The target was 4-diphosphocytidyl-2-C-methyl-D-erythritol kinase from Eubacteriales.

Target sequence: MLRIGARAKINWTLDITGRRADGYHLMDMLMQSVTLADEITLEKTLGGVITLTTGGTPLLPADEHHLALRAARALQKATRCPLGARIHVVKHIPVGAGMGGGSSDAAGVLLGLNRLWETGLTRAELEDVGLTLGADVPFCIRGGLTRTRGIGEAMQELPCGRCFPLVVIQPCGGLSTRDVFAAYHAQAVSFRPDNDAAQAALADGDLRALSPALGNVLQPVSEQMRPAIADAIADLRNFGAAASLMTGSGSAVFGAFETKDTADTAFAALEKRYDRVFRCETCMESVIEQI

Starting minibinder sequence: MDYESEEEFEEDVIFLLLAFMFRGMTAKQAQKHIEEKSELFIRLFGMPENFEDILKEAVEKIETGEGIDDELIELYEEFYFGDRY

Structure prediction before any mutation:
Amino acid sequence: MLRIGARAKINWTLDITGRRADGYHLMDMLMQSVTLADEITLEKTLGGVITLTTGGTPLLPADEHHLALRAARALQKATRCPLGARIHVVKHIPVGAGMGGGSSDAAGVLLGLNRLWETGLTRAELEDVGLTLGADVPFCIRGGLTRTRGIGEAMQELPCGRCFPLVVIQPCGGLSTRDVFAAYHAQAVSFRPDNDAAQAALADGDLRALSPALGNVLQPVSEQMRPAIADAIADLRNFGAAASLMTGSGSAVFGAFETKDTADTAFAALEKRYDRVFRCETCMESVIEQI
Amino acid sequence: MDYESEEEFEEDVIFLLLAFMFRGMTAKQAQKHIEEKSELFIRLFGMPENFEDILKEAVEKIETGEGIDDELIELYEEFYFGDRY
């Protein structure tokens, strides 16, 4: 039996820097592991049957669409493993939030079963399998802080000078990724993050230098679709966040704080105003074994 | 075996190529990587007989931009940015 924490991610920056004539997007973004995690229990079985049970909030269907189940089956096929597994996932990462919870679960299952089944895949091979399950799964396997660019650069692992306390709010239901991108493509976006400055500030652990470099080019359109996103970002600032913005296409927003005490105070206050508020920290490992 | 048509299989190969390109590879670099790990990907997809031909054709479509339409871009954006469970 193996118990795993499958940790979420945020985006410090998200930029769409162009579009090739062939329609491929040119991206530049900083991705960061955070300690908000799903709990996964893995048990090896002697038959080839893989079963999934679920708990937590929200309670997700235990069916063929669940990325934890798909990850186990993908690894089994990729390695011709004759063994099965009993998988239990307790959901804590908000769904439809831009935090990669399903990709985190897939990463945890791939890493955990590669160990329990002794299937012998390298991290790079697990990332290759993970990519067939979701674009963010390779990041969730690797973890930490990375910069991802468009053509010509792989996911670049980066140093971070400190862990930052965070408060995360999911102020409304999830947004359709299709609708967000359609609205983005229909509008000119004048503000862009400074990825180079953000990367340097993260390496220095300097939240004051980091804050003006941050940005998410999808945030303005997501705020138009869901004004509650803008309200939650402002509330994080009003309660002491030194930086606050939307992660992914939304709907989750986060605030970064200078100290645990200011984050704890903000968290306690914001729990009175929002139904879904989370207290976590940035971290450098995405998948951890728990006792 | 997991696919009902060669067209369905080709779409998954295109999505895989685009995913590797998102991670910084050119289409040719992605093709080379997939071919070097061909046993892994053949087992994952379950359709080995024409895999190399479909992969080559998919790379040509991406490099020319031919066959990349709005519907495929929408599916690609959902693949990359959708928050799946």
């Amino acid at each position: 039996m193996l118990r795993i924490g499958a940790r979420a991610k945020i985006n410090w920056t998200l930029d769409i820097t162009g579009r090739r004539a062939d329609g491929y997007h040119l991206m530049d973004m900083l991705m960061q592991s955070v300690t908000l995690a799903d709990e996964i229990t893995l048990e090896k079985t002697l038959g080839g049957v893989i079963t999934l049970t679920t708990g937590g909030t929200p309670l997700l269907p235990a069916d063929e669409h669940h990325l934890a189940l798909r990850a186990a089956r993908a690894l089994q096929k990729a390695t011709r493993c004759p063994l099965g597994a009993r998988i239990h996932v307790v959901k804590h990462i908000p769904v439809g939030a831009g935090m990669g919870g399903g990709s985190s679960d897939a990463a945890g299952v791939l890493l955990g079963l590669n160990r329990l089944w002794e299937t012998g895949l390298t991290r790079a091979e697990l990332e290759d399998v993970g990519l067939t399950l979701g674009a963010d799964v390779p990041f969730c396997i690797r973890g930490g802080l990375t910069r991802t660019r468009g053509i010509g650069e792989a996911m670049q692992e980066l140093p971070c000078g400190r862990c930052f306390p965070l408060v995360v709010i999911q102020p409304c239901g999830g947004l359709s990724t299709r609708d967000v991108f359609a609205a983005y493509h229909a509008q000119a976006v004048s503000f862009r993050p400074d990825n180079d400055a953000a990367q340097a500030a993260l390496a220095d652990g300097d939240l004051r230098a980091l804050s003006p470099a941050l940005g998410n080019v999808l945030q303005p359109v997501s705020e138009q679709m869901r004004p509650a996103i803008a309200d939650a970002i402002a509330d994080l600032r009003n309660f002491g966040a030194a930086a606050s913005l939307m992660t992914g296409s939304g709907s989750a927003v986060f605030g970064a704080f200078e100290t645990k005490d200011t984050a704890d105070t903000a968290f306690a206050a914001l729990e009175k105003r929002y139904d879904r508020v989370f207290r976590c920290e940035t971290c450098m490992e995405s998948v951890i074994e728990q006792i | 075996m997991d696919y009902e048509s060669e067209e369905e299989f080709e779409e998954d190969v295109i999505f895989l190529l685009l995913a590797f390109m998102f991670r910084g590879m050119t289409a040719k670099q992605a093709q080379k990587h997939i071919e070097e790990k061909s046993e892994l990907f053949i087992r994952l997809f379950g359709m080995p007989e024409n895999f190399e031909d479909i992969l080559k054709e998919a790379v040509e479509k991406i490099e020319t931009g031919e066959g990349i339409d709005d519907e495929l871009i929408e599916l690609y954006e959902e693949f990359y940015f959708g928050d799946r469970y």

However plausible they seem, all structures and binding effects here were computed, not measured.

## Mutant 1: position 24

Changing G to T at position 24 was predicted to diminish binding. This loop glycine had formed a backbone hydrogen bond with target G152, whereas threonine rested against target G150 and I151 without it. A side chain may have kept the backbones apart. The starting design remained the template for further mutations.

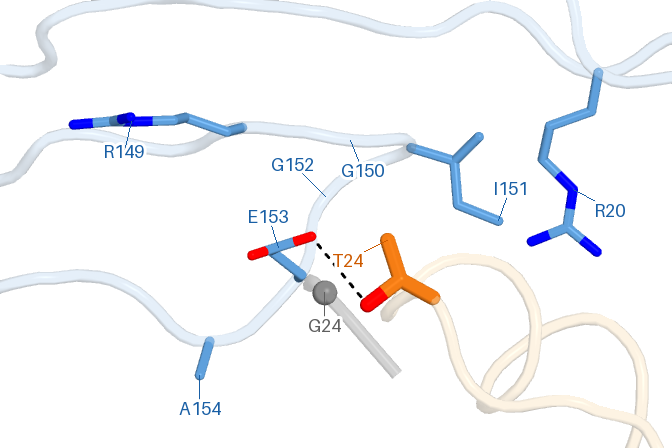
G to T at position 24 near target G150, I151 and G152, with the old side chain gray, the new one orange and target residues blue. The close-ups each come from a single predicted structure, whose polar contacts are dashed; only those that persist from model to model count as bonds in the text.

## Mutant 2: positions 16, 62, 81 and 84

Together, L to Y at position 16, I to P at 62, F to M at 81 and R to I at 84 gave a large predicted loss. L16 and I62, in helices 1 and 3, had only grazed the target. F81 in helix 4 had contacted target T177 and F181, and R84 in the tail had met target L67 and G102. The mutant could not be placed reliably, leaving the cause unknown, and was dropped.

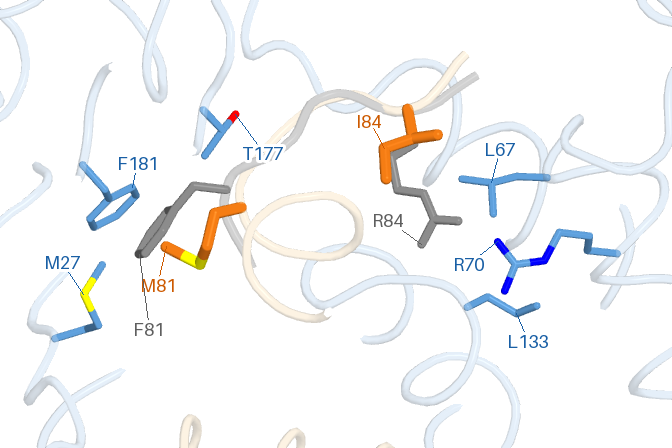
R to I at position 84 and F to M at 81, with target L67, R70, T177 and F181.

## Mutant 3: positions 21 and 80

M to Q at position 21, with Y to M at 80, was predicted to boost binding. In helix 1, M21 had leaned on target Y24, while glutamine only brushed target R20 and G150. In helix 4, methionine kept tyrosine's contact with target A135, and neighboring F79 reached target T132. These contacts did not clearly explain the gain. The pair entered the template.

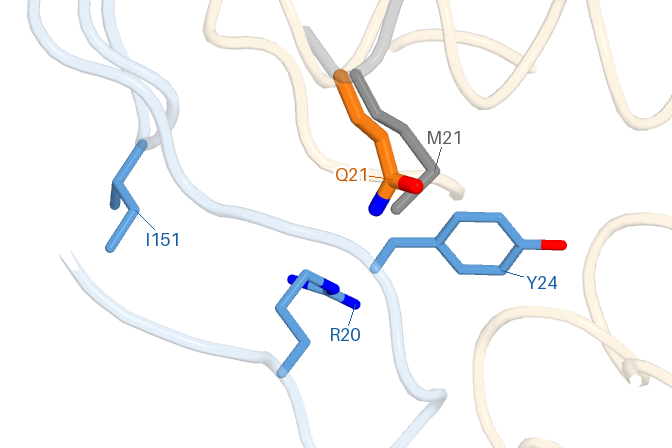
M to Q at position 21, with target R20, Y24 and I151.

## Mutant 4: position 70

A predicted gain followed D to P at position 70, which was kept. Neither residue, in helix 4, touched the target consistently, so proline probably acted indirectly, perhaps by constraining the backbone. Binder Q21 now hydrogen-bonded to target R20 and met I151, and binder L18 gained a backbone hydrogen bond to target Y24, although binder F22 and F81 lost some contacts.

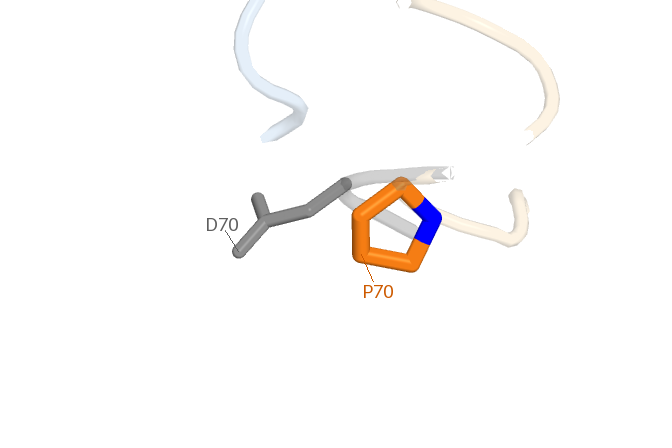
D to P at position 70, with no target residue close enough to draw.

## Mutant 5: position 24

G to M at position 24 was predicted to diminish binding sharply. The loop glycine had made backbone hydrogen bonds with target G152 and E153; with methionine, no trustworthy complex emerged. As with threonine, the likely problem was too little room for a side chain. Glycine stayed.

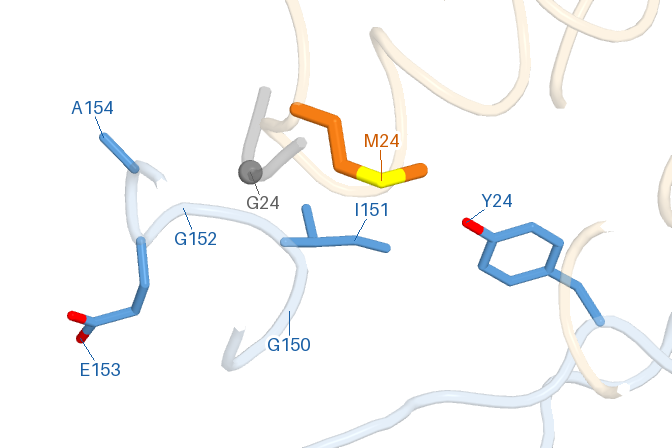
G to M at position 24, laid onto the template's pose, near target I151, G152 and E153.

## Mutant 6: positions 73 and 78

Combining I to F at position 73 with E to V at 78 brought a predicted loss. Both lay in helix 4. I73 had touched target D22, G23 and Y24, but phenylalanine reached only D22. Valine rested on target R178 but could not reproduce glutamate's hydrogen bond to its backbone. Either mutation could have been responsible, and neither was kept.

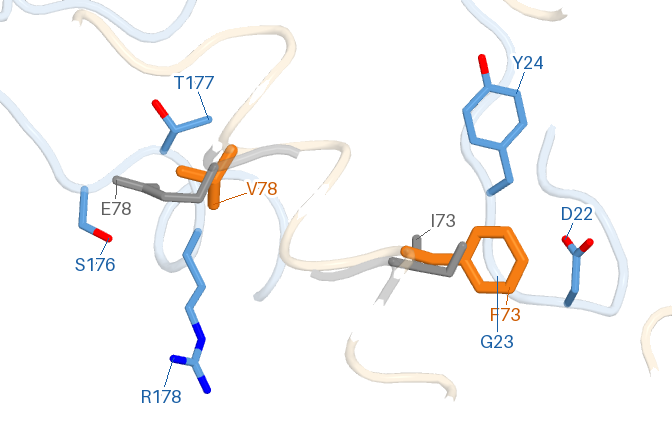
I to F at position 73 and E to V at 78, with target D22, G23, Y24 and R178.

## Mutant 7: position 23

R to L at position 23 was predicted to boost binding. This helix 1 arginine had formed salt bridges with target E127 and D128, but also sat near the positive target R142. Leucine kept the contacts with target L131 and P138 and added packing and a backbone hydrogen bond with M155. A nonpolar fit without charge repulsion apparently outweighed the salt bridges. This mutant became the template.

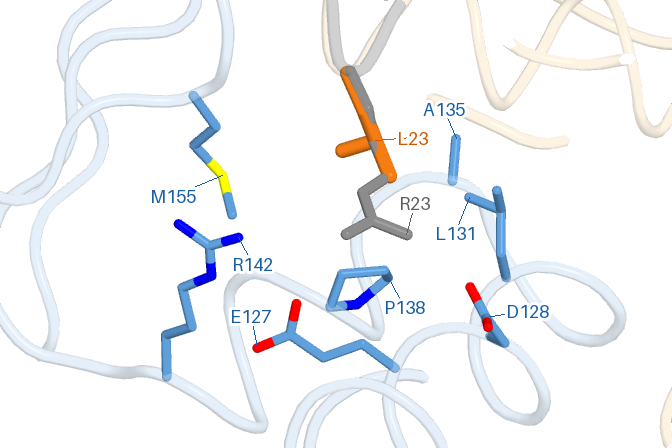
R to L at position 23, with target E127, D128, L131, P138, R142 and M155.

## Mutant 8: position 18

With L to M at position 18, the result was a predicted loss. Both helix 1 residues lay against target Y24 and hydrogen-bonded to it through their backbone. However, binder Q21 lost target I151, and binder F22 lost target T148. The more flexible methionine may have seated the helix less well, and leucine was retained.

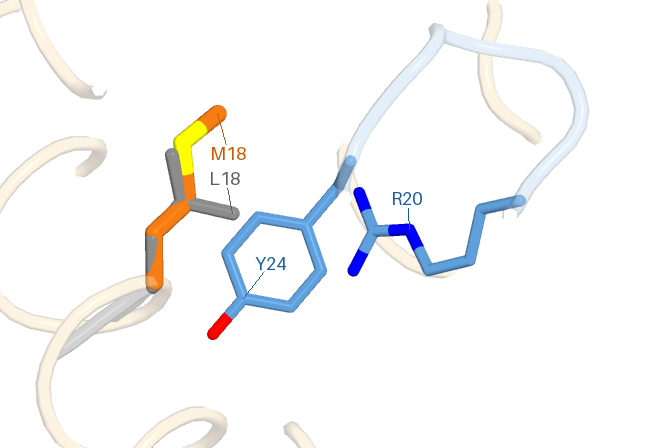
L to M at position 18, with target R20 and Y24.

## Mutant 9: positions 22 and 83

F to W at position 22, paired with D to M at 83, was predicted to diminish binding greatly. In helix 1, tryptophan kept phenylalanine's contacts with target Y24, M29 and A135 but traded T148 for M27. In the tail, D83 had touched target V95 and hydrogen-bonded to the G96 backbone, while methionine found no lasting partner. The bulkier ring, the missing aspartate or both could have mattered. The template stood.

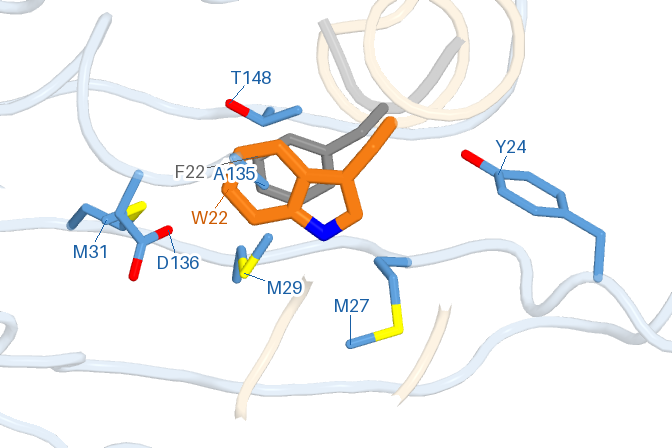
F to W at position 22, with target M27, M29, A135 and T148.

## Mutant 10: positions 1, 79, 80 and 83

M to L at position 1, F to A at 79, M to L at 80 and D to P at 83 left predicted binding about the same. Position 1 was peripheral throughout. In helix 4, alanine gave up F79's contacts with target L133 and G134, and leucine only skimmed target A135. The tail proline lost the hydrogen bond to target G96. New contacts from binder L16, A19 and Y76 to target T132 or A135 may have compensated. None of the mutations was kept.

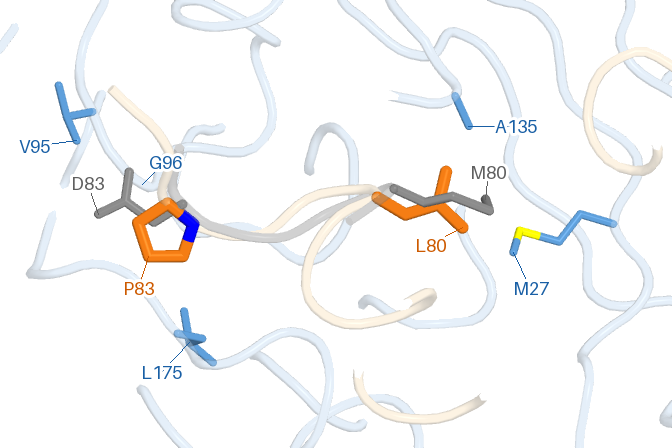
D to P at position 83 and M to L at 80, with target V95, G96 and A135.

## Mutant 11: position 84

R to G at position 84 made little difference to predicted binding. The tail arginine had touched target L67 and hydrogen-bonded to the L133 backbone, whereas glycine merely grazed target G102. Those arginine contacts therefore seemed dispensable, though the template kept R84.

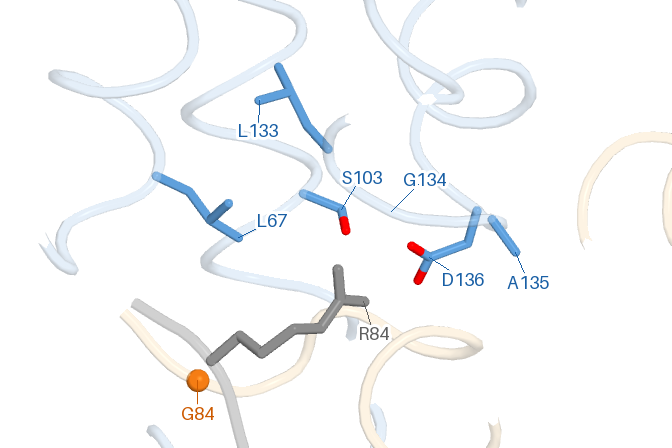
R to G at position 84, with target L67 and L133.

## Mutant 12: position 80

Reverting M to Y at position 80 was about neutral for predicted binding. Like methionine, this helix 4 tyrosine lay on target A135, and it added contact with G134 and a hydrogen bond to the L131 backbone. The tie hinted that Q21 had driven the gain in mutant 3, although the template had since changed. M80 stayed.

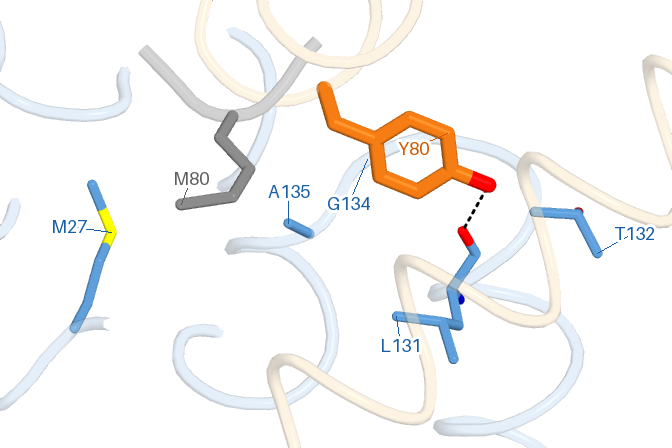
M to Y at position 80, with target L131, G134 and A135.

## Mutant 13: positions 43, 44, 75 and 77

R to N at position 43, L to V at 44, L to D at 75 and E to Y at 77 together produced a predicted gain. In helix 2, asparagine kept the hydrogen bond to target A78 while removing a positive charge beside target R80. Valine also held A78, exchanging target A74 and V129 for T132. In helix 4, aspartate formed a salt bridge with target R178, which leucine had scarcely reached. Tyrosine, like glutamate, touched target F181, but it packed against target H25 and hydrogen-bonded to its backbone. Better charge matching plausibly helped, though no mutation could be credited alone. All four joined the template.

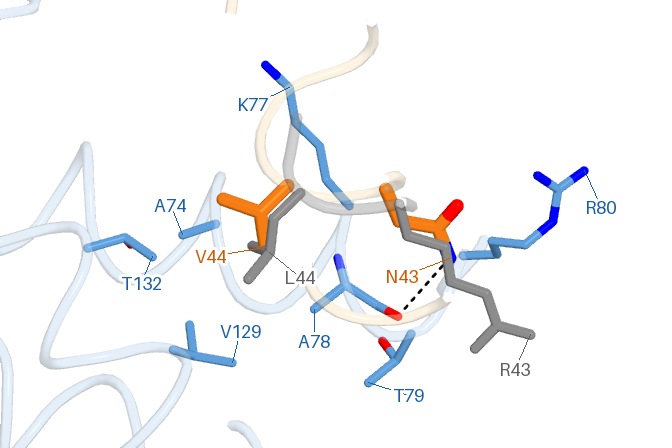
R to N at position 43 and L to V at 44, with target A78, R80, V129 and T132.

## Mutant 14: positions 76 and 78

Y to I at position 76, with E to P at 78, was predicted to diminish binding. Isoleucine preserved tyrosine's contact with target Y24. Proline lost glutamate's hydrogen bonds to target S176, T177 and R178, and may have strained helix 4. Both mutants lacking E78 had fared worse, suggesting that it mattered, but each carried a second mutation. The pair was dropped.

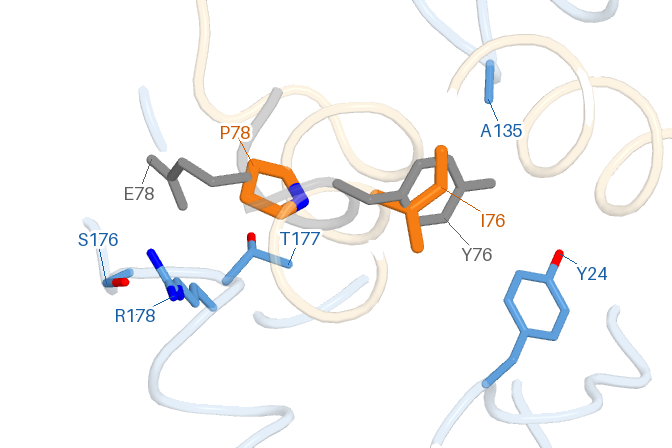
E to P at position 78 and Y to I at 76, with target Y24, S176, T177 and R178.

## What the predictions favored

Mutant 13 was the best design, with a large predicted gain over the start. It carried Q21, L23, N43, V44, P70, D75, Y77 and M80.

Final sequence: MDYESEEEFEEDVIFLLLAFQFLGMTAKQAQKHIEEKSELFINVFGMPENFEDILKEAVEKIETGEGIDPELIEDYYEFMFGDRY

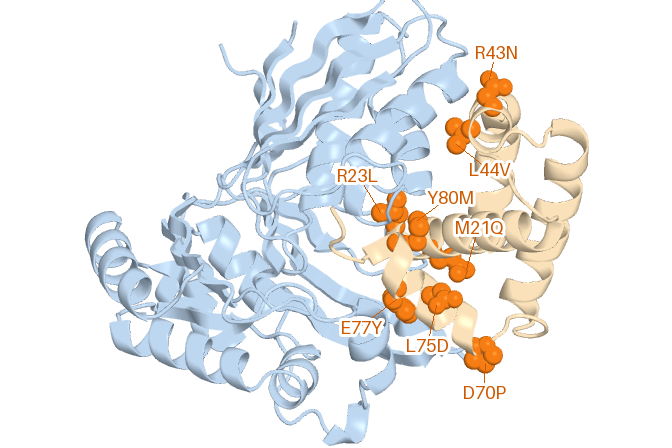
The final complex, with the target pale blue, the binder pale orange and the mutated side chains as orange spheres.

The predictions favored a largely nonpolar helix 1, with binder L18 on target Y24, F22 among target M27, M29 and M31, and L23 on target L131 and P138. Beside these, binder Q21 hydrogen-bonded to target R20, and G24 allowed a close backbone approach to target G152. Proline at binder position 70 was favored without direct contact.

On evidence from combined mutations, the target appeared to prefer a neutral polar residue at binder position 43, an aromatic ring at 77, and acidic residues at 75 and 78 near target R178. Binder H33, K37 and Y85 also contacted the target but went untested, while positions 80 and 84 tolerated the alternatives tried alone.

The predictions argued against side chains at binder position 24, methionine at 18 and positive charges facing target arginines, and more tentatively against enlarging F22 or replacing E78.